Side-chain replacements in a minibinder against a bacterial DUF5615 domain-containing protein

Target, the DUF5615 domain-containing protein: MSYLVDAQLPPALAQWLREAGYNEACAVRELGLRDADDGEIWKEAHARGLTVITKDEDFAQRAQTGAPGPQIIWLRIGNTSNAALRAWLLPRIPQIAALLAQGCRVVEVR

Starting binder: MIWQVELDLIFDPGSYFRAVLIDEGPRSRAEREARADRFLAELRGRTRRSRLRFRIRRVRPLVR

This is the structural model for those sequences.
């Protein structure tokens, strides 16, 4: 399972995922996509089979239309410290991964 | 016909998920419900969460 951490989230999230055993998790900057627009990120994630982790509703809305593209994890968390984000998200990852493995196109986490 | 299925799921108190499946092919209501039931049964087994609560929030056709 390969995750792509969107620019709105801390790049450290990719490292936390790798430490938790998701060894192919990466941030957009690690793929040379730092300055890419949302359309390019969508296209690259789809071509590479990456699941996009984002706070951006637009990725989720587009995926919900059935448009070809990546699976989306949509985080409905507000502005938080990195520590709070880690503590909130990492325990939820097994459930998120299970939903993705069953073919969910979007997983909204609240 | 392509169908959007929205599910609300609660694995633990305070831990809320909404998931969207995009389902293809002609489907009767009964067939869609049966697929949703199988999806949920497998999810409960995969996560070892027999107390997982869920609701089908919405099923709607998408433009073909």
């Amino acid at each position: 399972m390969s995750y792509l951490v969107d620019a709105q989230l801390p790049p450290a999230l990719a490292q936390w995922l790798r430490e938790a055993g998701y060894n192919e998790a990466c941030a957009v900057r690690e793929l040379g996509l730092r300055d890419a627009d949302d359309g390019e990120i969508w296209k690259e994630a789809h071509a590479r089979g990456l699941t996009v982790i984002t706070k951006d509703e637009d990725f989720a809305q587009r995926a919900q239309t059935g448009a070809p593209g990546p699976q989306i994890i949509w985080l409905r968390i507000g502005n938080t410290s990195n520590a709070a984000l880690r503590a909130w998200l990492l325990p939820r990852i097994p459930q998120i991964a299970a939903l993705l493995a069953q073919g969910c196109r979007v997983v909204e986490v609240r | 016909m392509i169908w959007q299925v929205e599910l609300d799921l609660i694995f633990d108190p305070g831990s809320y998920f909404r998931a969207v499946l995009i389902d293809e092919g002609p489907r009767s209501r009964a067939e869609r419900e049966a697929r949703a039931d199988r999806f949920l049964a497998e999810l409960r087994g995969r996560t070892r969460r027999s107390r997982l609560r869920f609701r089908i929030r919405r099923v709607r056709p998408l433009v073909r």

All structures and binding outcomes described here were predicted by computation, and none was measured.

The first mutant changed S to A at position 15 and I to L at position 22, in the binder's second strand. S15 had grazed target R92, and I22 had rested on target G66 and R105. With these replacements, the binder was predicted to hold the target far less firmly. No reliable bound arrangement emerged, so contacts could not explain the loss.

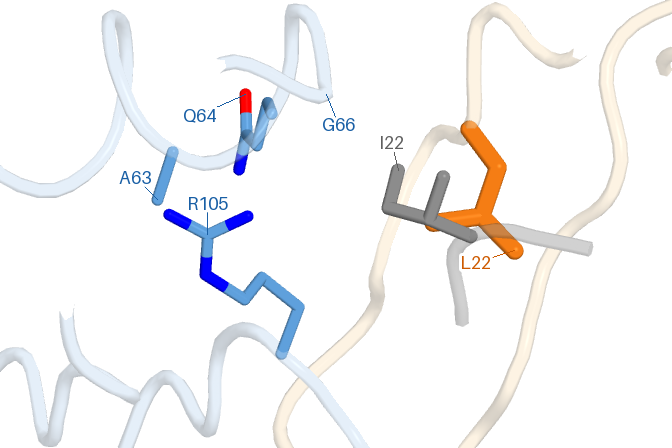
I to L at position 22, overlaid on the earlier pose near target G66 and R105, with the old side chain gray, the new one orange and target residues blue. The close-ups each come from a single predicted structure, whose polar contacts are dashed; the text goes by what most predictions agree on, which may be fewer bonds.

The next mutant combined Y to A at position 16, E to G at 42, L to V at 43 and T to L at 47. Y16 had lain against target R110, helix residues E42 and L43 against target Q102, and L43 also against target A98 and L99; T47 had grazed A98. The combination seemed to help predicted binding, and it became the parent sequence. A16 kept the backbone hydrogen bond to R110, L47 covered target P94, Q95 and A98, and binder R46 reached target A101. Added nonpolar packing may have outweighed lost hydrogen bonds to target R92 and Q102, although no single replacement could be credited.

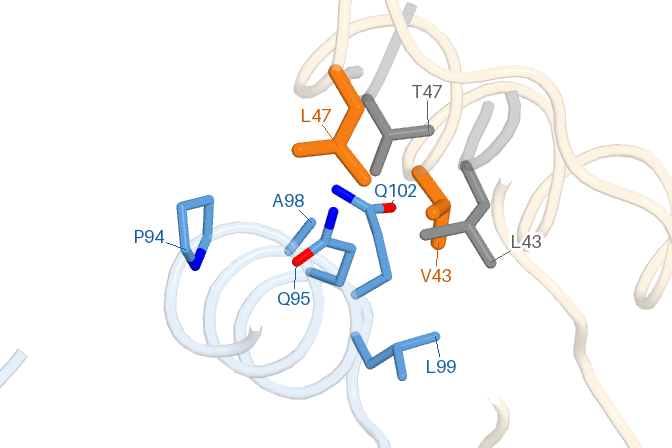
L to V at position 43 and T to L at 47, with target P94, Q95, A98, L99 and Q102.

P to D at position 13 and S to Q at position 50 altered binder loops. P13 had made no lasting contact, and S50 had only brushed target Q95. The target was predicted to find this mutant a tighter partner, and it became the parent sequence. Binder D13, Q50 and S15 all hydrogen-bonded to Q95, whose amide can both donate and accept such bonds and probably suited these polar neighbors.

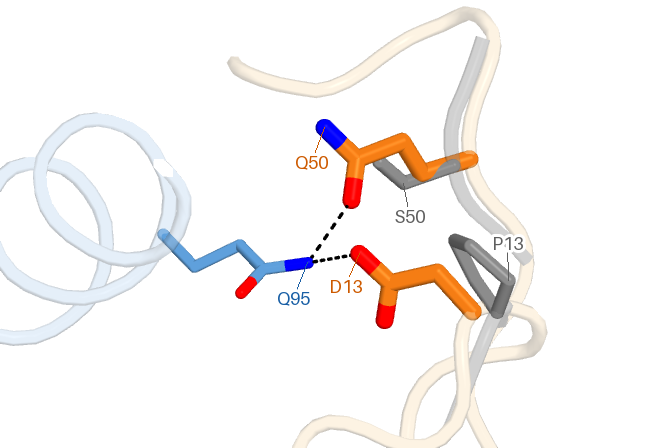
P to D at position 13 and S to Q at 50, with target Q95.

Q to M at position 4 replaced a first-strand residue that had hydrogen-bonded to the backbone of target Q64. With methionine, the modelled binder held the target about as firmly, and the parent sequence stayed. M4 merely skimmed Q64, and binder L62 left target T65, suggesting that these contacts contributed little.

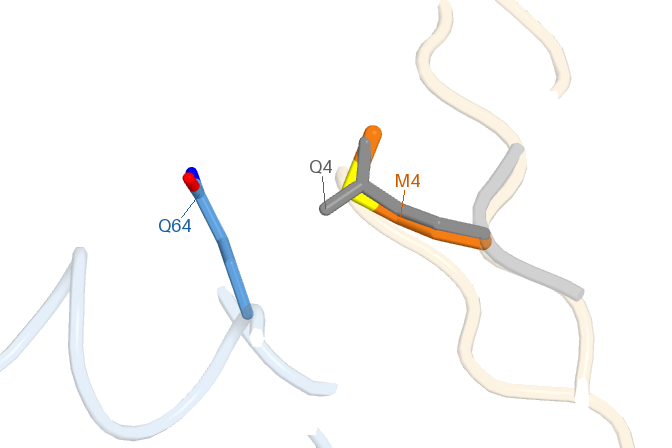
Q to M at position 4, with target Q64.

I to L at position 22 returned, now with V to T at position 59 in the third strand. I22 had touched target Q64 and R105, while V59 had no regular partner. The changes seemed to do nothing to predicted binding and were dropped. L22 still met R105. This cast suspicion on the serine replacement in the first mutant, although the parent sequence had since changed.

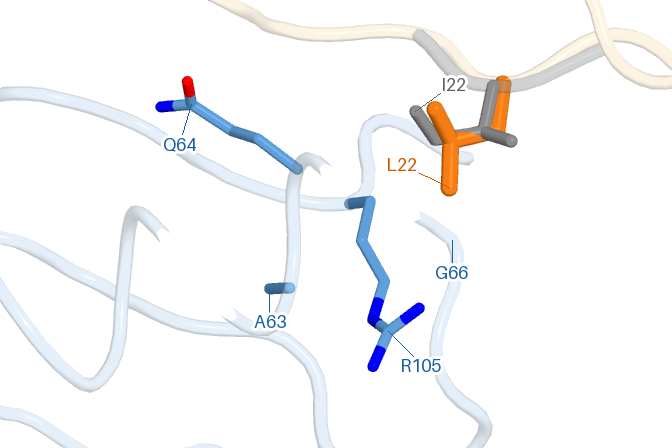
I to L at position 22, with target Q64 and R105.

V to Y at position 43 enlarged a helix residue seated on target A98, L99 and Q102. The target was expected to find this mutant a far looser partner. Y43 bonded to the backbone of target Q95, but binder D13 and S15 lost their hydrogen bonds to that residue, and Q50 no longer lay against it. The bulky ring probably disturbed this polar cluster.

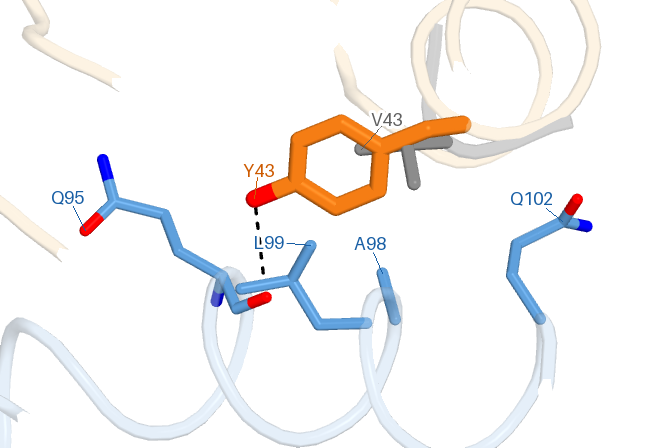
V to Y at position 43, with target Q95, A98, L99 and Q102.

G to Q at position 42 and R to H at position 46 lay in the same helix. G42 had scarcely reached target Q102, whereas R46 had stretched across target A98, A101 and Q102. With both replacements, the binder was computed to hold the target much less firmly. Q42 leaned on Q102, but H46 retained only A98. Histidine, shorter and mostly uncharged, may have substituted poorly for arginine, though its effect was not isolated.

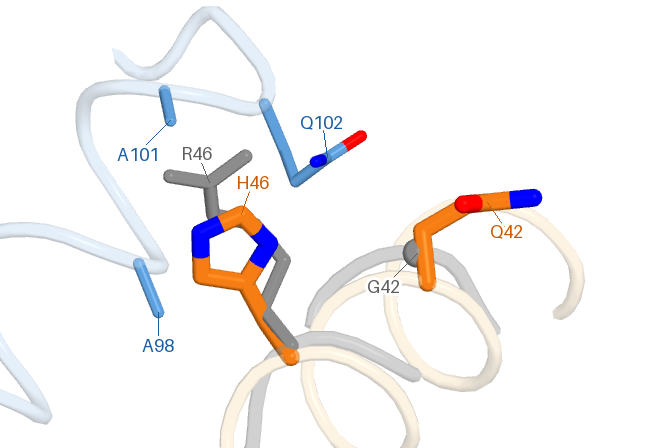
G to Q at position 42 and R to H at 46, with target A98, A101 and Q102.

F to L at position 39 came with V to G at position 43. Both helix residues had contacted target L99 and Q102, with F39 also on target C104 and V43 on target A98. The pair seemed to hurt predicted binding severely. L39 lost L99, G43 made no stable contact, and binder A16 lost its backbone bond to target R110. Uncovering L99 was a likely cause, and glycine may also have loosened the helix.

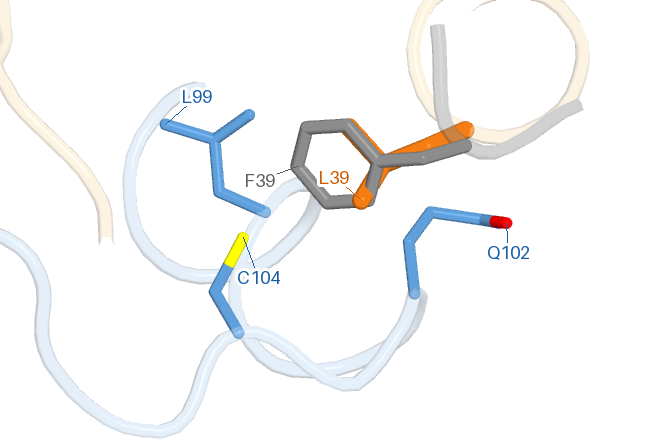
F to L at position 39, with target L99, Q102 and C104.

V to A at position 20 was paired with R to K at position 46. The V20 side chain had touched target Q64 and V106, and R46 target A98, A101 and Q102. The target was predicted to find an essentially unchanged partner, and neither replacement was kept. A20 lost that packing but preserved backbone bonds to target R105 and V106, while K46 still spanned A98 and A101. Strand pairing and a long, positive side chain apparently sufficed.

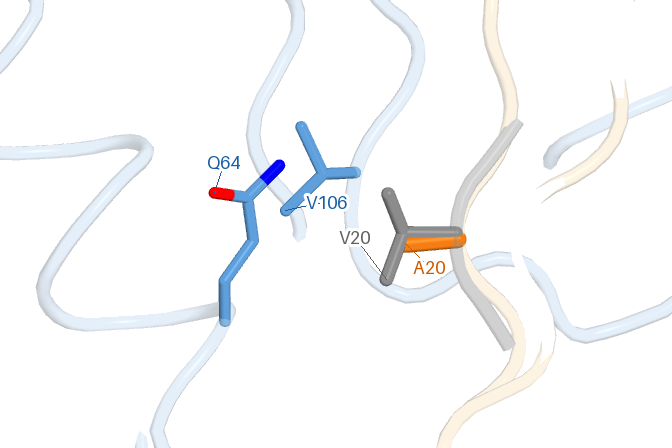
V to A at position 20, with target Q64 and V106.

A to S at position 16 and V to I at position 20 altered strand residues whose backbones had paired with target R110 and with target R105 and V106, respectively. With these, the modelled binder held the target about as firmly, so the parent sequence remained. The pairing survived and I20 packed as valine had, again suggesting that the backbone mattered most here.

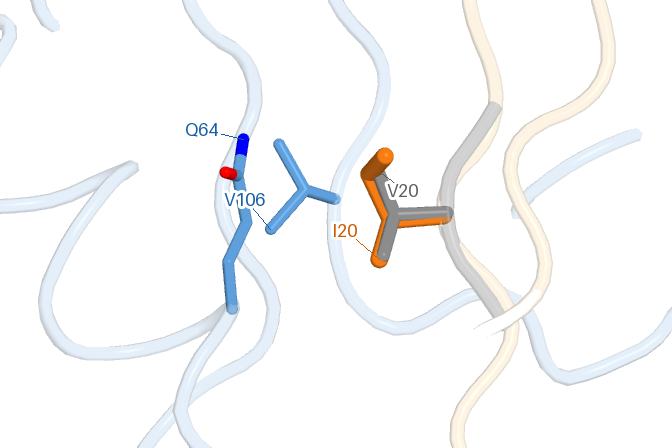
V to I at position 20, with target Q64 and V106.

L to F at position 9 accompanied G to A at position 42. L9, in the first strand, had rested on target L99, and G42 had grazed target Q102. The changes seemed to hurt predicted binding greatly. F9 still met L99 and A42 settled against Q102, so the contacts offered no clear explanation. Crowding by the larger ring was one possibility.

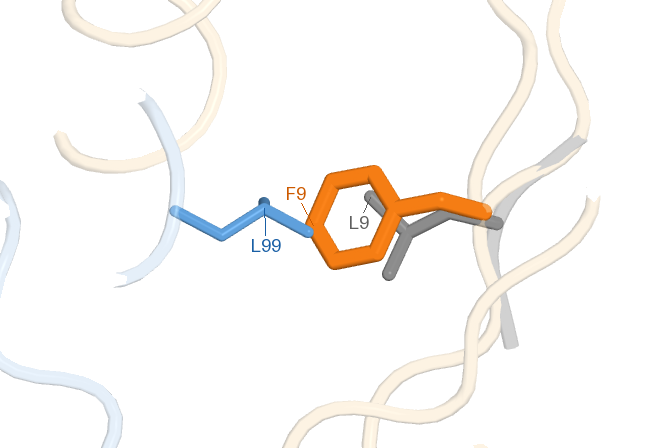
L to F at position 9, with target L99.

L to Y at position 21 replaced a strand residue lying on target C104. The target was expected to find this mutant a similar partner, and it was not retained. Y21 only brushed target G103, C104 and R105, and binder V20 lost its side-chain contact with target V106. Close packing here appeared dispensable.

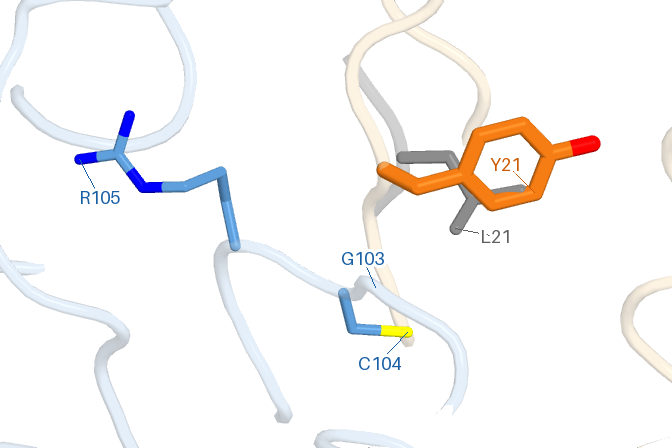
L to Y at position 21, with target G103, C104 and R105.

F to V at position 17 was combined with F to Y at position 39. Strand residue F17 had nestled among target R92, Q95, I96, L99, V107 and V109, and F39 against target L99, Q102 and C104. With these replacements, the binder was predicted to hold the target less firmly. V17 reached only V107, and binder A16 lost its backbone bond to target R110, whereas Y39 kept its contacts and bonded to the L99 backbone. Vacating the largely hydrophobic pocket was therefore the likelier cause.

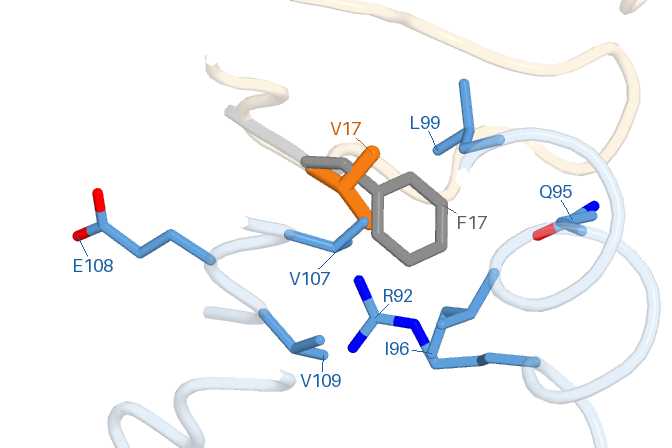
F to V at position 17, with target R92, Q95, I96, L99, V107 and V109.

Another mutant carried A to Y at position 16, I to A at 22, E to D at 24 and R to A at 46. A16 had paired with target R110, I22 had touched target Q64 and R105, and R46 had crossed target A98, A101 and Q102; loop residue E24 had no steady partner. Together they seemed to hurt predicted binding badly. Y16 lay on R110, D24 reached target G66, and binder R18 formed a salt bridge with target E108. However, A46 hardly reached the target, and binder D13 and S15 lost their bonds to target Q95. These losses on the target helix plausibly outweighed the gains.

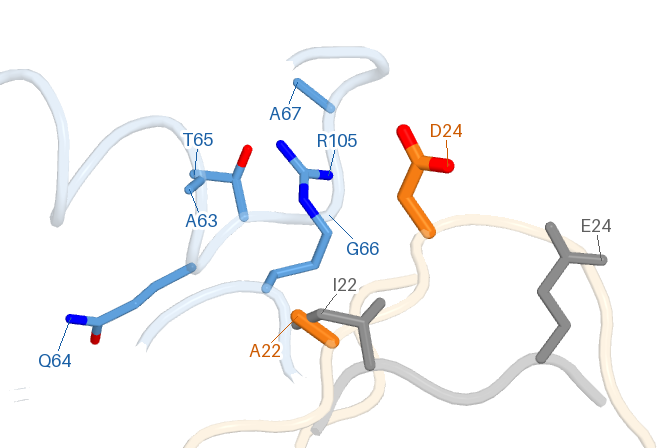
I to A at position 22 and E to D at 24, with target Q64, G66 and R105.

I to V at position 22 shortened the side chain resting on target Q64 and R105. The target was predicted to find an equivalent partner, and the parent sequence stood. Valine kept both contacts, so the extra carbon of isoleucine seemed unnecessary.

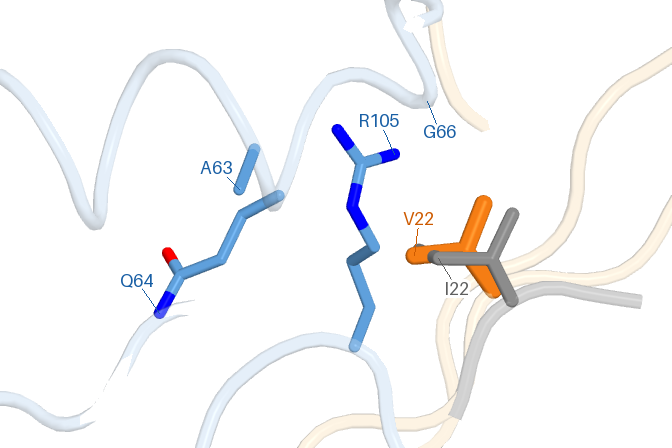
I to V at position 22, with target Q64 and R105.

L to A at position 9, A to V at 16, F to W at 17 and L to Y at 62 came together. The old residues had contacted, respectively, the target's L99, its R110, the pocket around its I96, and its T65. The set seemed to hurt computed binding sharply. No dependable complex was obtained, leaving the cause uncertain, although tryptophan may have been too large for the pocket.

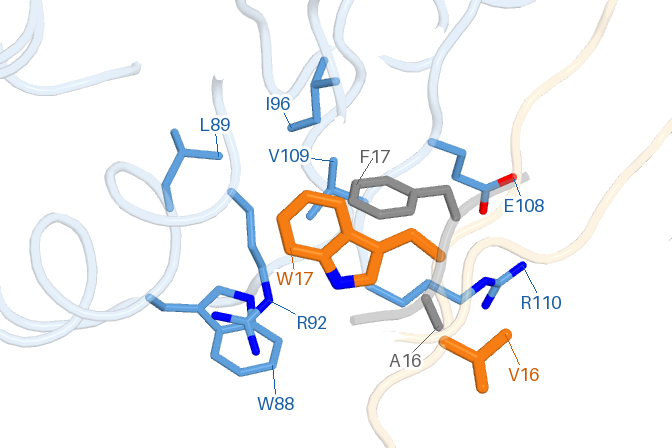
A to V at position 16 and F to W at 17, with target R92, I96, V109 and R110.

R to M at position 32 changed a helix residue with no persistent target contact. The target was predicted to find this mutant a tighter partner, and it became the parent sequence. M32 also stayed clear of the target, but binder R35, about a turn away, gained a hydrogen bond to the backbone of target Q102. The benefit was presumably indirect, perhaps through better helix packing or less charge repulsion near R35.

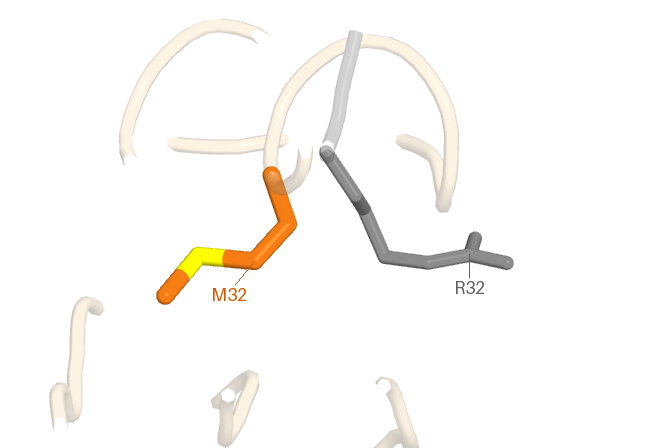
R to M at position 32, with no target residue near enough to show.

L to M at position 47 altered a loop residue lying on target Q95 and A98. With methionine, the modelled binder held the target about as firmly, and leucine was kept. M47 also reached target P94, but either nonpolar side chain apparently covered this patch adequately.

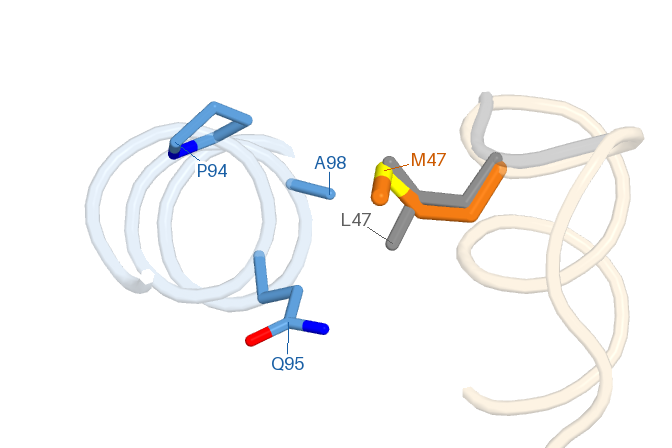
L to M at position 47, with target P94, Q95 and A98.

G to N at position 42 was then combined with L to M at position 47. G42 had brushed target Q102, and L47 had covered target Q95 and A98. The pair seemed to do nothing to predicted binding and was not adopted. N42 hydrogen-bonded to Q102 and M47 again reached target P94, while binder R46 left target A101. Glycine thus appeared inessential, making positions 46 and 9 the likelier sources of the earlier losses involving position 42.

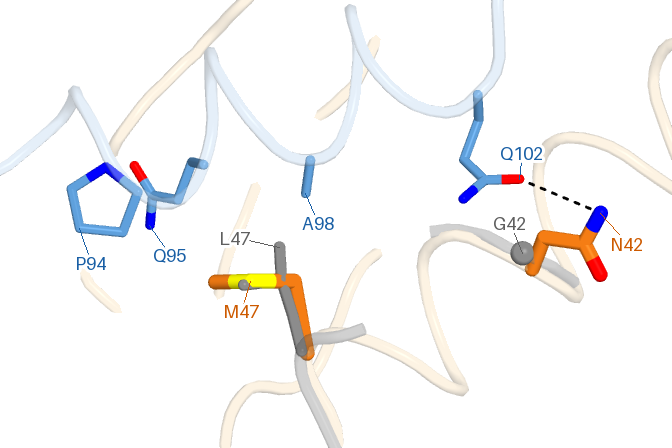
G to N at position 42 and L to M at 47, with target P94, Q95, A98 and Q102.

The best design overall was the parent sequence carrying D13, A16, M32, G42, V43, L47 and Q50. It was predicted to bind far better than the starting binder, with a confidently modelled interface.

Final binder: MIWQVELDLIFDDGSAFRAVLIDEGPRSRAEMEARADRFLAGVRGRLRRQRLRFRIRRVRPLVR

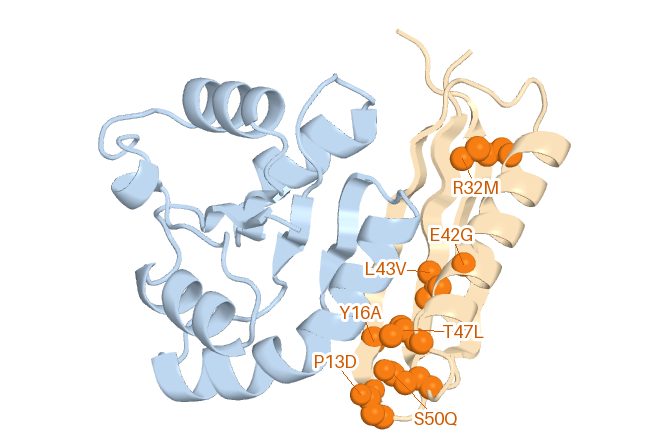
The final complex, with the target pale blue, the binder pale orange and side chains that differ from the start as orange spheres.

The predictions favored a binder whose strand paired through positions 16, 18 and 20 with target R110, E108, V106 and R105, and which placed phenylalanine 17 in the pocket around target I96. They favored leucine 9, an aromatic ring at 39 and a compact valine 43 around target L99, with a long, positive residue at 46 and leucine or methionine at 47 over target A98. Hydrogen-bonding side chains at 13, 15 and 50 suited target Q95, and methionine 32 helped from outside the interface. Binder positions 4, 16, 20, 21, 22 and 42 tolerated some variety. The predictions argued against tyrosine at 43 and, less certainly because the replacements came in groups, against glycine at 43, leucine at 39, histidine or alanine at 46, and resizing the side chain at 9 or 17.